Fitting a helical minibinder to a transglutaminase-like domain

A protein surface that mixes oily rings with charged side chains asks two things of a binder: cover the nonpolar parts, and leave each nearby charge either water or a partner. This site, on a transglutaminase-like domain-containing protein from Alphaproteobacteria, posed that problem across a patchwork of loops and helices.

The target sequence: MIGMSPALAVEMSGPVAYLYSSVSINPPSAREMTVCYGFGCRRRATLDFSAADRRTLTQTLAAGKASPAAERMAIQKAVIWFDRRVGPMIGTDKRVANADIRAGSAATNFDCWDTTRNAASLLLVLREWGLLKHHTIGDPKYRGNFLAGQLPHNTAVLVDKSTGVEWVVDMWPKKYAEAPDVMPVARWLKEN

The starting binder, 63 residues long: NEEKEKIRIGFDFLLETVRWPHFRAKRELKRSGSKKARREFEKADAILKVFLALKKELNKALA

Backbone model:
């Protein structure tokens, strides 16, 4: 096959790939990612990573390389950077926590799938650049049985390579430029 | 109108919340082939089919 005109998608599991195929968007590559917003990825923008973006994220993750816990903190800072990088450009700089469907597809209104897709995409790019020393990307986690009246919610996941412990990277309950929730999946599942 | 669009958005969110368990159940059935996995898939598949039928009716009602 010839014609690598669109950027090649990074490697990912079937469940992670489903984040993109379920809404018919391109998965991330080393050069770009789709930013989902406005509930159900109804609004979409492309973040093309500049050399300056890559330098900033490299420095952010390098500061966290000493331990798995330090890396998780660096990932929180990378997510904050992501919000600040895209927010003013696409109008998501007033993103609200715990989105209310009554606000419809407003640019500031993210469902948990929007935040999961965005977090997973950023993590995949960081891994593609070799910036994740202690973790890899796990399959998205879901909690809440809608038919039992429990609030549905999902999140992106890291796997600590040394222990196999899974950690959420959950942007949805936080507002613009706040650190995402990072906690063990086992604890996150109990908070439903 | 704006209210109709909010209804569509809300239903699509609910549809997504049933699509994900369906996807996972299908994947587990392919992996294990177990009777339990088949029962779980059949339940998730039935639920998805109901929501897809409801979406068709909703689209007609909101047209």
């Amino acid at each position: 096959m010839i014609g690598m005109s669109p950027a090649l998608a990074v490697e990912m599991s079937g469940p992670v790939a489903y984040l993109y195929s379920s809404v018919s968007i391109n998965p991330p590559s080393a050069r770009e990612m789709t930013v989902c917003y406005g509930f159900g990825c109804r609004r979409r923008a492309t973040l093309d990573f500049s050399a300056a973006d890559r330098r900033t994220l490299t420095q952010t993750l390098a500061a966290g390389k000493a331990s798995p816990a330090a890396e998780r903190m660096a990932i929180q800072k990378a997510v904050i950077w992501f919000d600040r990088r895209v927010g003013p450009m696409i109008g998501t700089d007033k993103r609200v926590a715990n989105a209310d469907i009554r606000a419809g597809s407003a640019a500031t209104n993210f469902d948990c799938w929007d935040t999961t897709r965005n977090a997973a995409s950023l993590l995949l790019v960081l891994r593609e650049w070799g910036l994740l020393k202690h973790h890899t990307i796990g399959d998205p986690k879901y909690r809440g049985n809608f038919l039992a009246g429990q609030l549905p919610h999902n999140t992106a996941v890291l796997v600590d390579k040394s222990t196999g412990v899974e950690w959420v990277v959950d942007m949805w309950p936080k507002k613009y430029a706040e650190a995402p929730d990072v906690m063990p999946v086992a604890r996150w599942l109990k908070e439903n | 109108n704006e209210e109709k669009e909010k209804i569509r958005i809300g239903f699509d969110f609910l549809l997504e919340t049933v699509r994900w368990p369906h996807f996972r159940a299908k994947r587990e059935l392919k992996r294990s082939g177990s009777k339990k996995a088949r029962r779980e898939f059949e339940k998730a598949d039935a639920i998805l089919k109901v929501f897809l039928a409801l979406k068709k009716e909703l689209n007609k009602a909101l047209a």

The binder met the target mainly through its first helix, with a little help from the second. All structures and outcomes below were computed, and none was measured.

Round 1 tried I9Q/E16M, and the result was predicted to bind far worse than the start. Binder I9 had rested against target F39, R42, G104 and S105; glutamine added hydrogen bonds to S105 but left the F39 ring. At binder position 16, methionine touched target S22 and W113 but could not replace glutamate's salt bridge to R117. Either loss may have outweighed the new contacts.

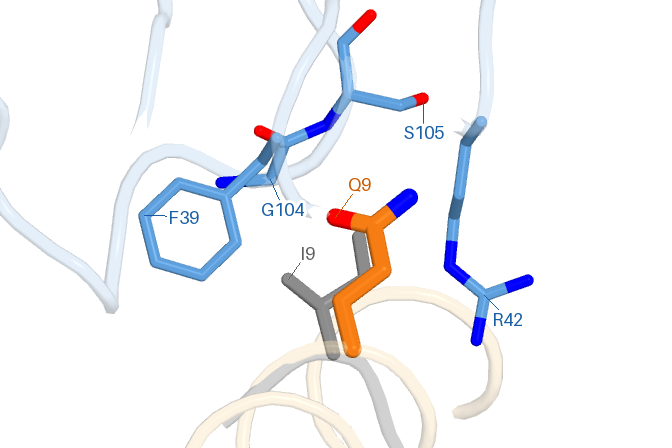
I9Q beside target F39, R42, G104 and S105, with the old side chain gray, the new one orange and target residues blue. Only one of the repeated predictions is pictured each time, with dashes for its possible hydrogen bonds; the text counts only contacts that most of the models share.

Round 2 brought R24M/R39K, which was expected to be a much stronger binder and became the best design so far. Neither arginine had made steady contact with the target. Binder K39 made none either, but M24 settled against target P15, and binder F23 now reached G14. A flexible, nonpolar methionine suits a proline ring, making it the likelier contributor, though the changes were not separated.

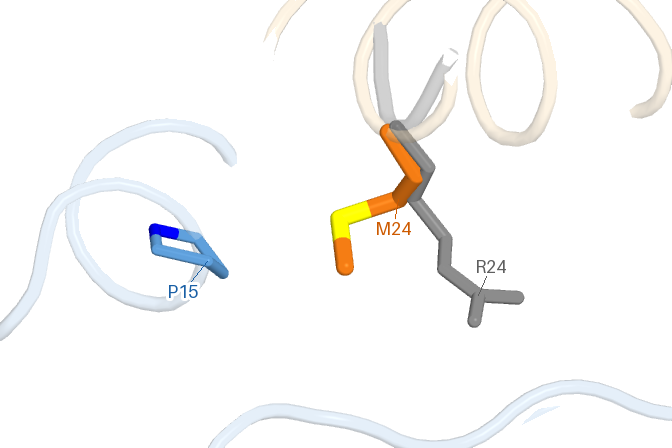
R24M next to target P15.

With F23M/R27Y/I47V, round 3 was far inferior by the score. Binder M23 kept target P15 and Y18 but lost G14, which Y27 picked up. On the second helix, the shorter V47 no longer reached target L147. Binder W20 also came away from P15, so thinner nonpolar coverage may explain the drop.

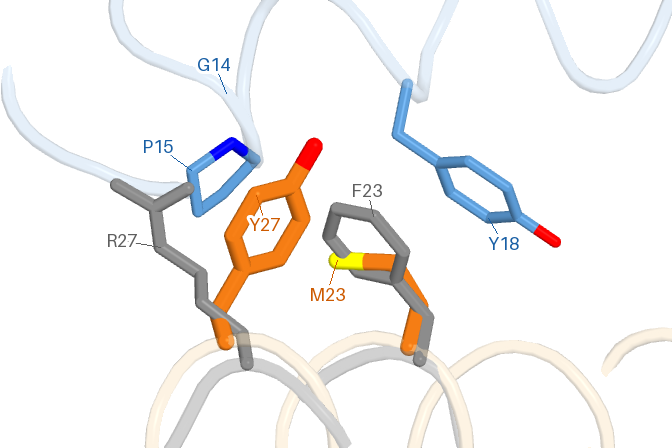
F23M and R27Y with target G14, P15 and Y18.

Round 4 combined I9Y/E16D/F23M and was predicted to bind much worse. Binder Y9 traded target F39 and G104 for I101, and M23 again lost G14. D16 kept the negative charge but, being one carbon shorter, apparently could not reach target R117.

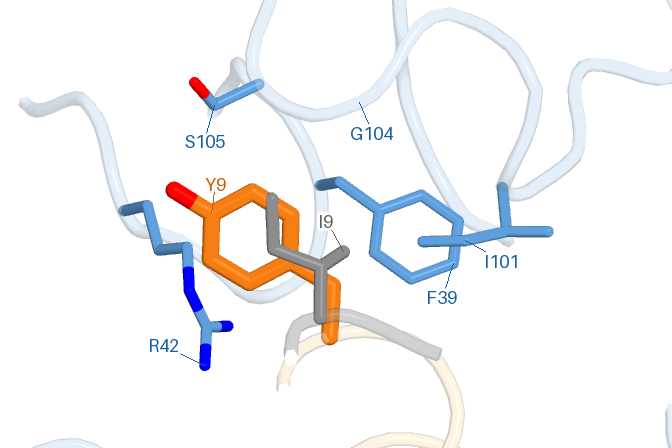
I9Y among target F39, R42, I101, G104 and S105.

K6W/R19V, in round 5, gave what was expected to be a far weaker binder. Like the lysine before it, binder W6 lay against target R102 and hydrogen-bonded to its backbone. V19 rested on target Y18, which R19 had only grazed. These local contacts did not explain the decline, although the binder lost contacts with target R42, S105 and L147 elsewhere.

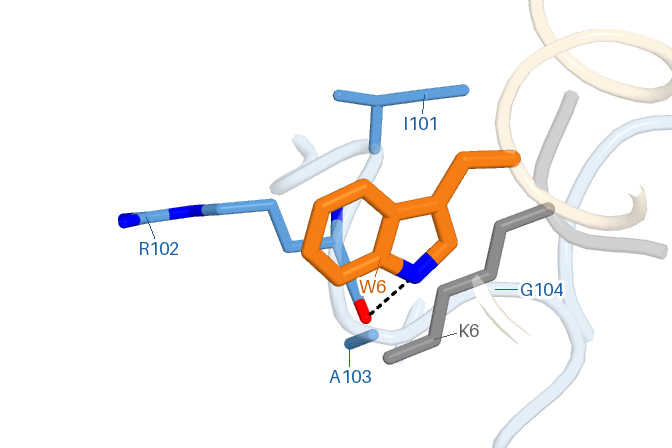
K6W beside target residues I101 to G104.

In round 6, I9Q/F23W came out far inferior by the score. Binder W23 preserved the contacts with target G14, P15 and Y18, whereas Q9 kept only R42, and binder F13 slipped off target P152. The contacts cast more suspicion on the polar glutamine, without clearing the tryptophan.

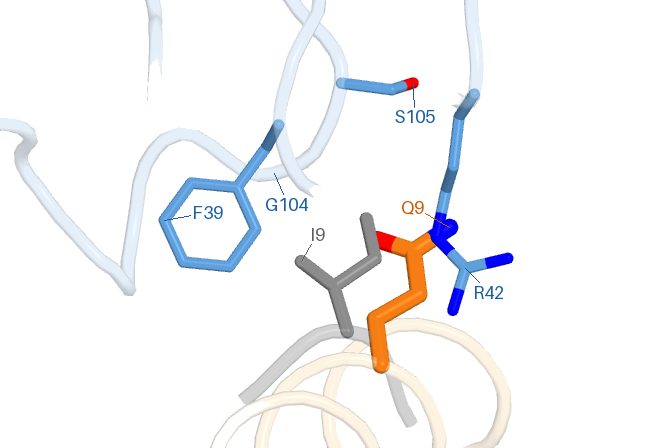
I9Q with target F39, R42, G104 and S105.

Round 7 made D12V/E16G, and predicted binding was far worse. The binder lost two salt bridges, from D12 to target R42 and from E16 to target R117. Glycine also left target W113 almost untouched and tends to destabilize helices. Removing E16's close approach to the like-charged target D111 evidently did not compensate.

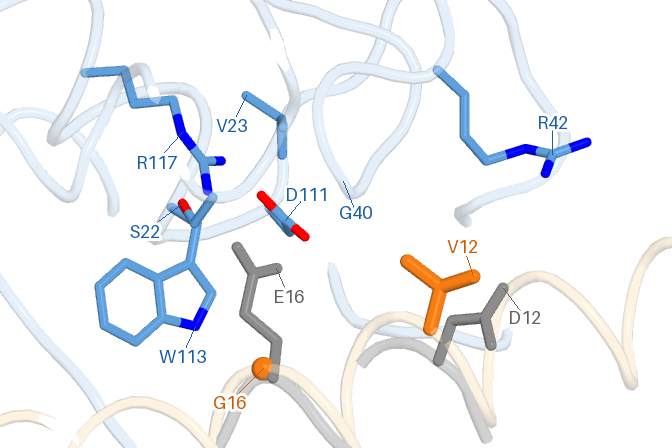
D12V and E16G near target R42, D111, W113 and R117.

Round 8 took R19V alone, which was expected to be a weaker binder. Valine again rested on target Y18, while binder F13 lost target P152. Valine's poor fit to helical backbones may have mattered more than the added contact. The drop was smaller than in round 5, suggesting that K6W had added a cost there.

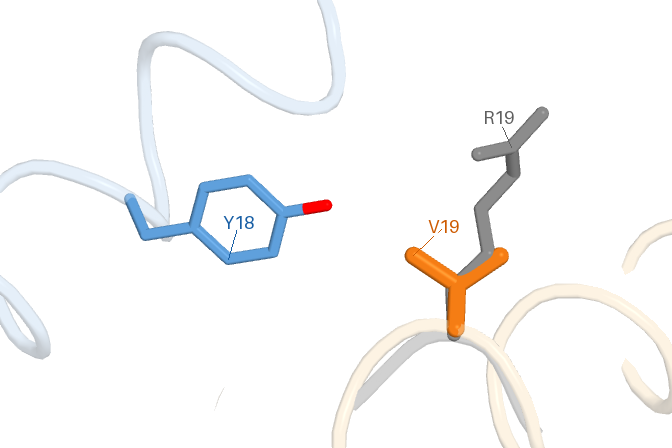
R19V against target Y18.

E5D left the score about level in round 9, and was not kept. The shorter acid gave up binder E5's salt bridge to target R42. That pairing seemed dispensable, perhaps because binder D12 also served the same arginine.

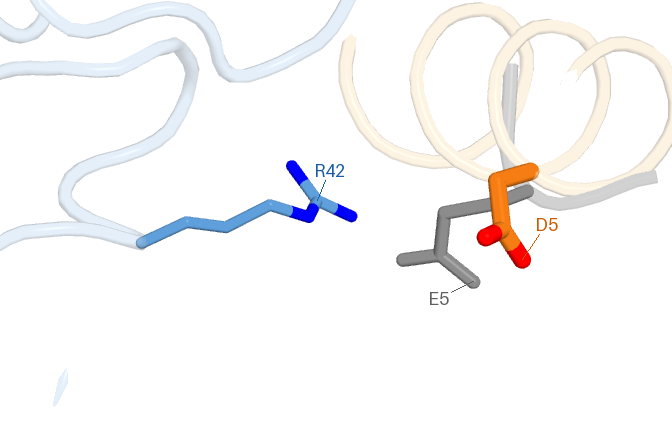
E5D near target R42.

Round 10, R8L/I9Y, was predicted to bind far worse. Binder R8 had merely brushed target R42, and leucine found no steady partner. Y9 retained only R42, while binder F13 lost target F39 and D111, and K6 lost its hydrogen bond to R102. The bulky ring may have disturbed the seating of this end of the helix.

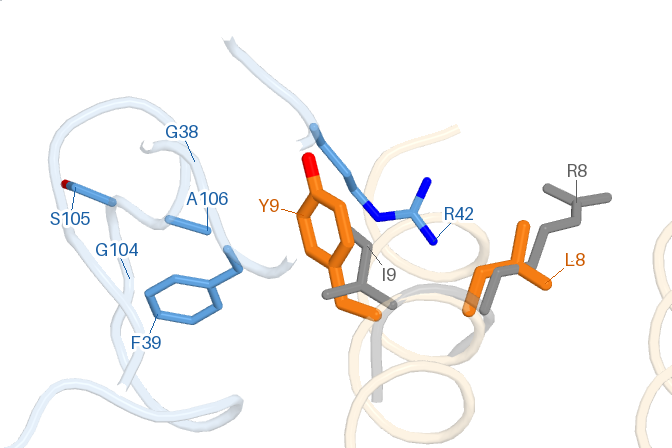
R8L and I9Y with target F39, R42, G104 and S105.

Round 11 introduced K6I, with predicted binding essentially unchanged, so the lysine stayed. Isoleucine dropped the hydrogen bond to the backbone of target R102 but lay against both I101 and R102. Nonpolar contact appeared to be a fair exchange here.

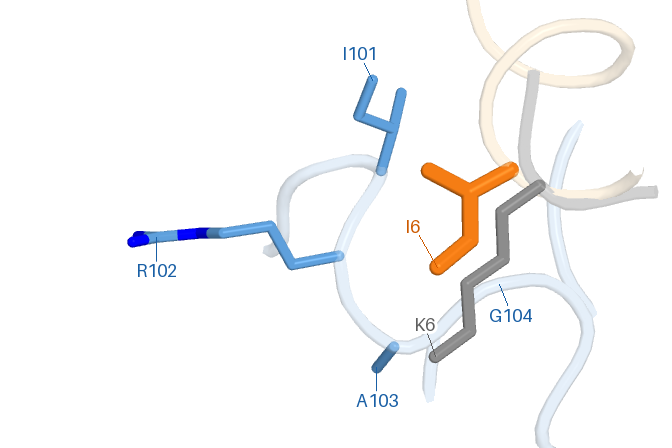
K6I alongside target I101 and R102.

In round 12, F23N was inferior by the score. The small, polar asparagine held on to target Y18 but lost G14 and P15, even as binder R27 gained a hydrogen bond to the G14 backbone. This single change suggested that the patch preferred a broad nonpolar cover.

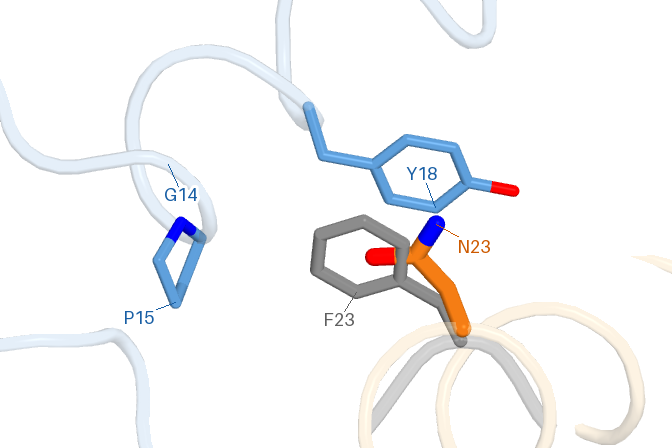
F23N facing target G14, P15 and Y18.

P21N, in round 13, was predicted to bind better and became the best design so far. Binder P21 had no steady target contact, and asparagine only brushed target Y142, so the contacts explained little. Proline lacks the backbone NH that a helix uses for hydrogen bonding, and replacing it may have steadied the stretch beside binder W20.

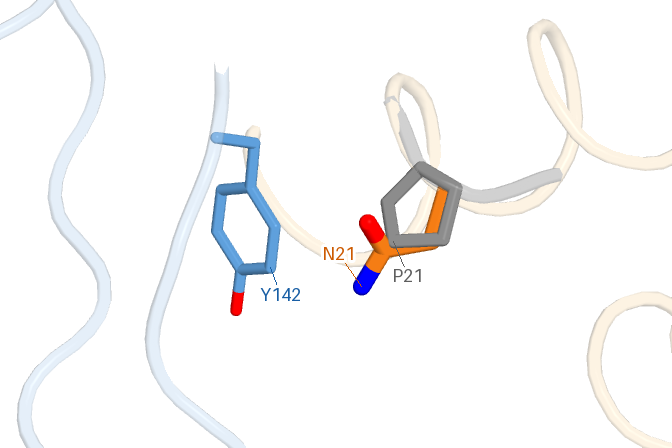
P21N near target Y142.

Round 14 applied T17S/K49R/K56P, which proved superior by the score and was carried forward. Binder S17 kept threonine's contacts with target Y142 and P152 but released F146. Positions 49 and 56, on the second helix, had no steady target contact before or after. Elsewhere, binder I9 shifted from target G104 to I101, and K6 left R102. The smaller serine may have let the helix reseat, but no single change could be credited.

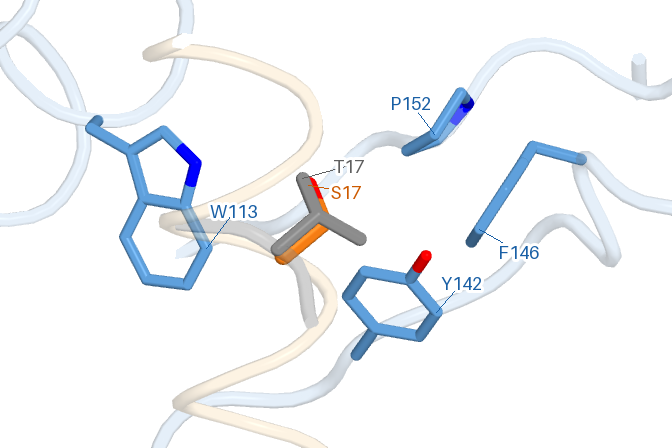
T17S among target W113, Y142, F146 and P152.

F51L made no appreciable difference to predicted binding in round 15, and was not adopted. Binder F51 had rested on target F146, and leucine lost that contact. The first helix also covered F146, which may have made the second helix's contribution expendable.

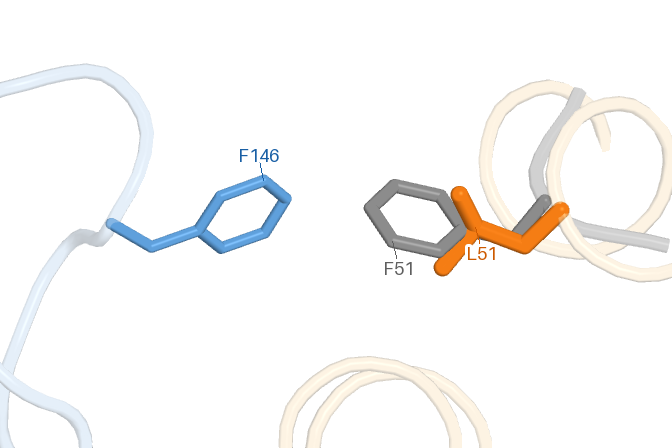
F51L near target F146.

Round 16 tried S17D/N21I/V50T and was expected to be a weaker binder. Binder D17 gained hydrogen bonds to target W113 and Y142 and touched F146. I21 lay against Y142 as asparagine had, and position 50 stayed out of steady contact. Pulling a charge out of water and into an aromatic patch may have cost more than the hydrogen bonds repaid, though the other changes could share the blame.

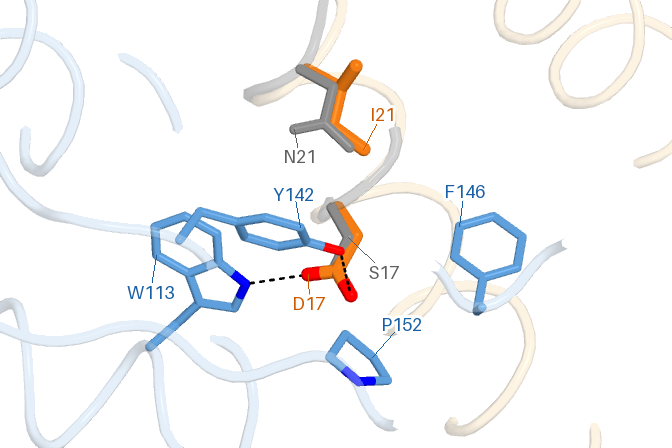
S17D and N21I with target W113, Y142, F146 and P152.

The best design overall came from round 14 and carried T17S/P21N/R24M/R39K/K49R/K56P. It was predicted to bind far better than the start, with a confidently modelled interface.

Its sequence: NEEKEKIRIGFDFLLESVRWNHFMAKRELKRSGSKKARKEFEKADAILRVFLALKPELNKALA

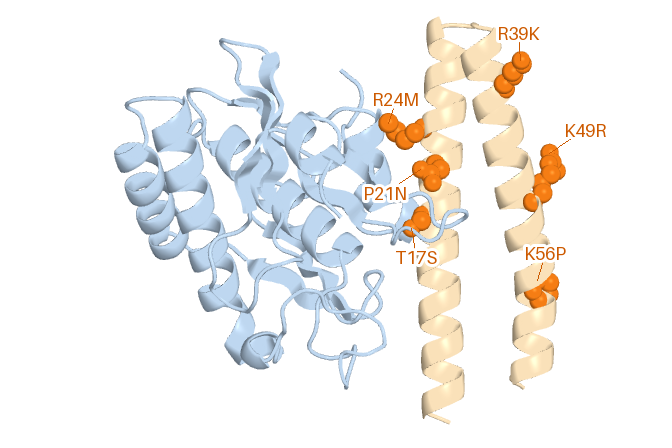
The whole final complex, with the target pale blue, the binder pale orange and side chains that differ from the start as orange spheres.

For this target, the predictions favor a helix with a largely nonpolar face and well-placed acids. Binder F13 and W20 spread across target W113 and its neighbors, while L14 and V18 covered F146, although none of the four was varied. F23 and M24 supplied broad nonpolar cover around target P15. The favored designs also had a compact hydrophobe at binder position 9 against target F39, a small uncharged residue at 17, aspartate at 12 for target R42, and glutamate at 16, long enough to reach target R117. The evidence for most of these came from combined changes.

The predictions argue against proline at binder position 21, valine at 19 and a small polar residue at 23, and more tentatively against glutamine or tyrosine at 9, tryptophan at 6 and a charge at 17. Positions 5, 6 and 51 each tolerated a substitution. New hydrogen bonds alone were a poor guide, since several designs gained them and were still predicted to bind worse.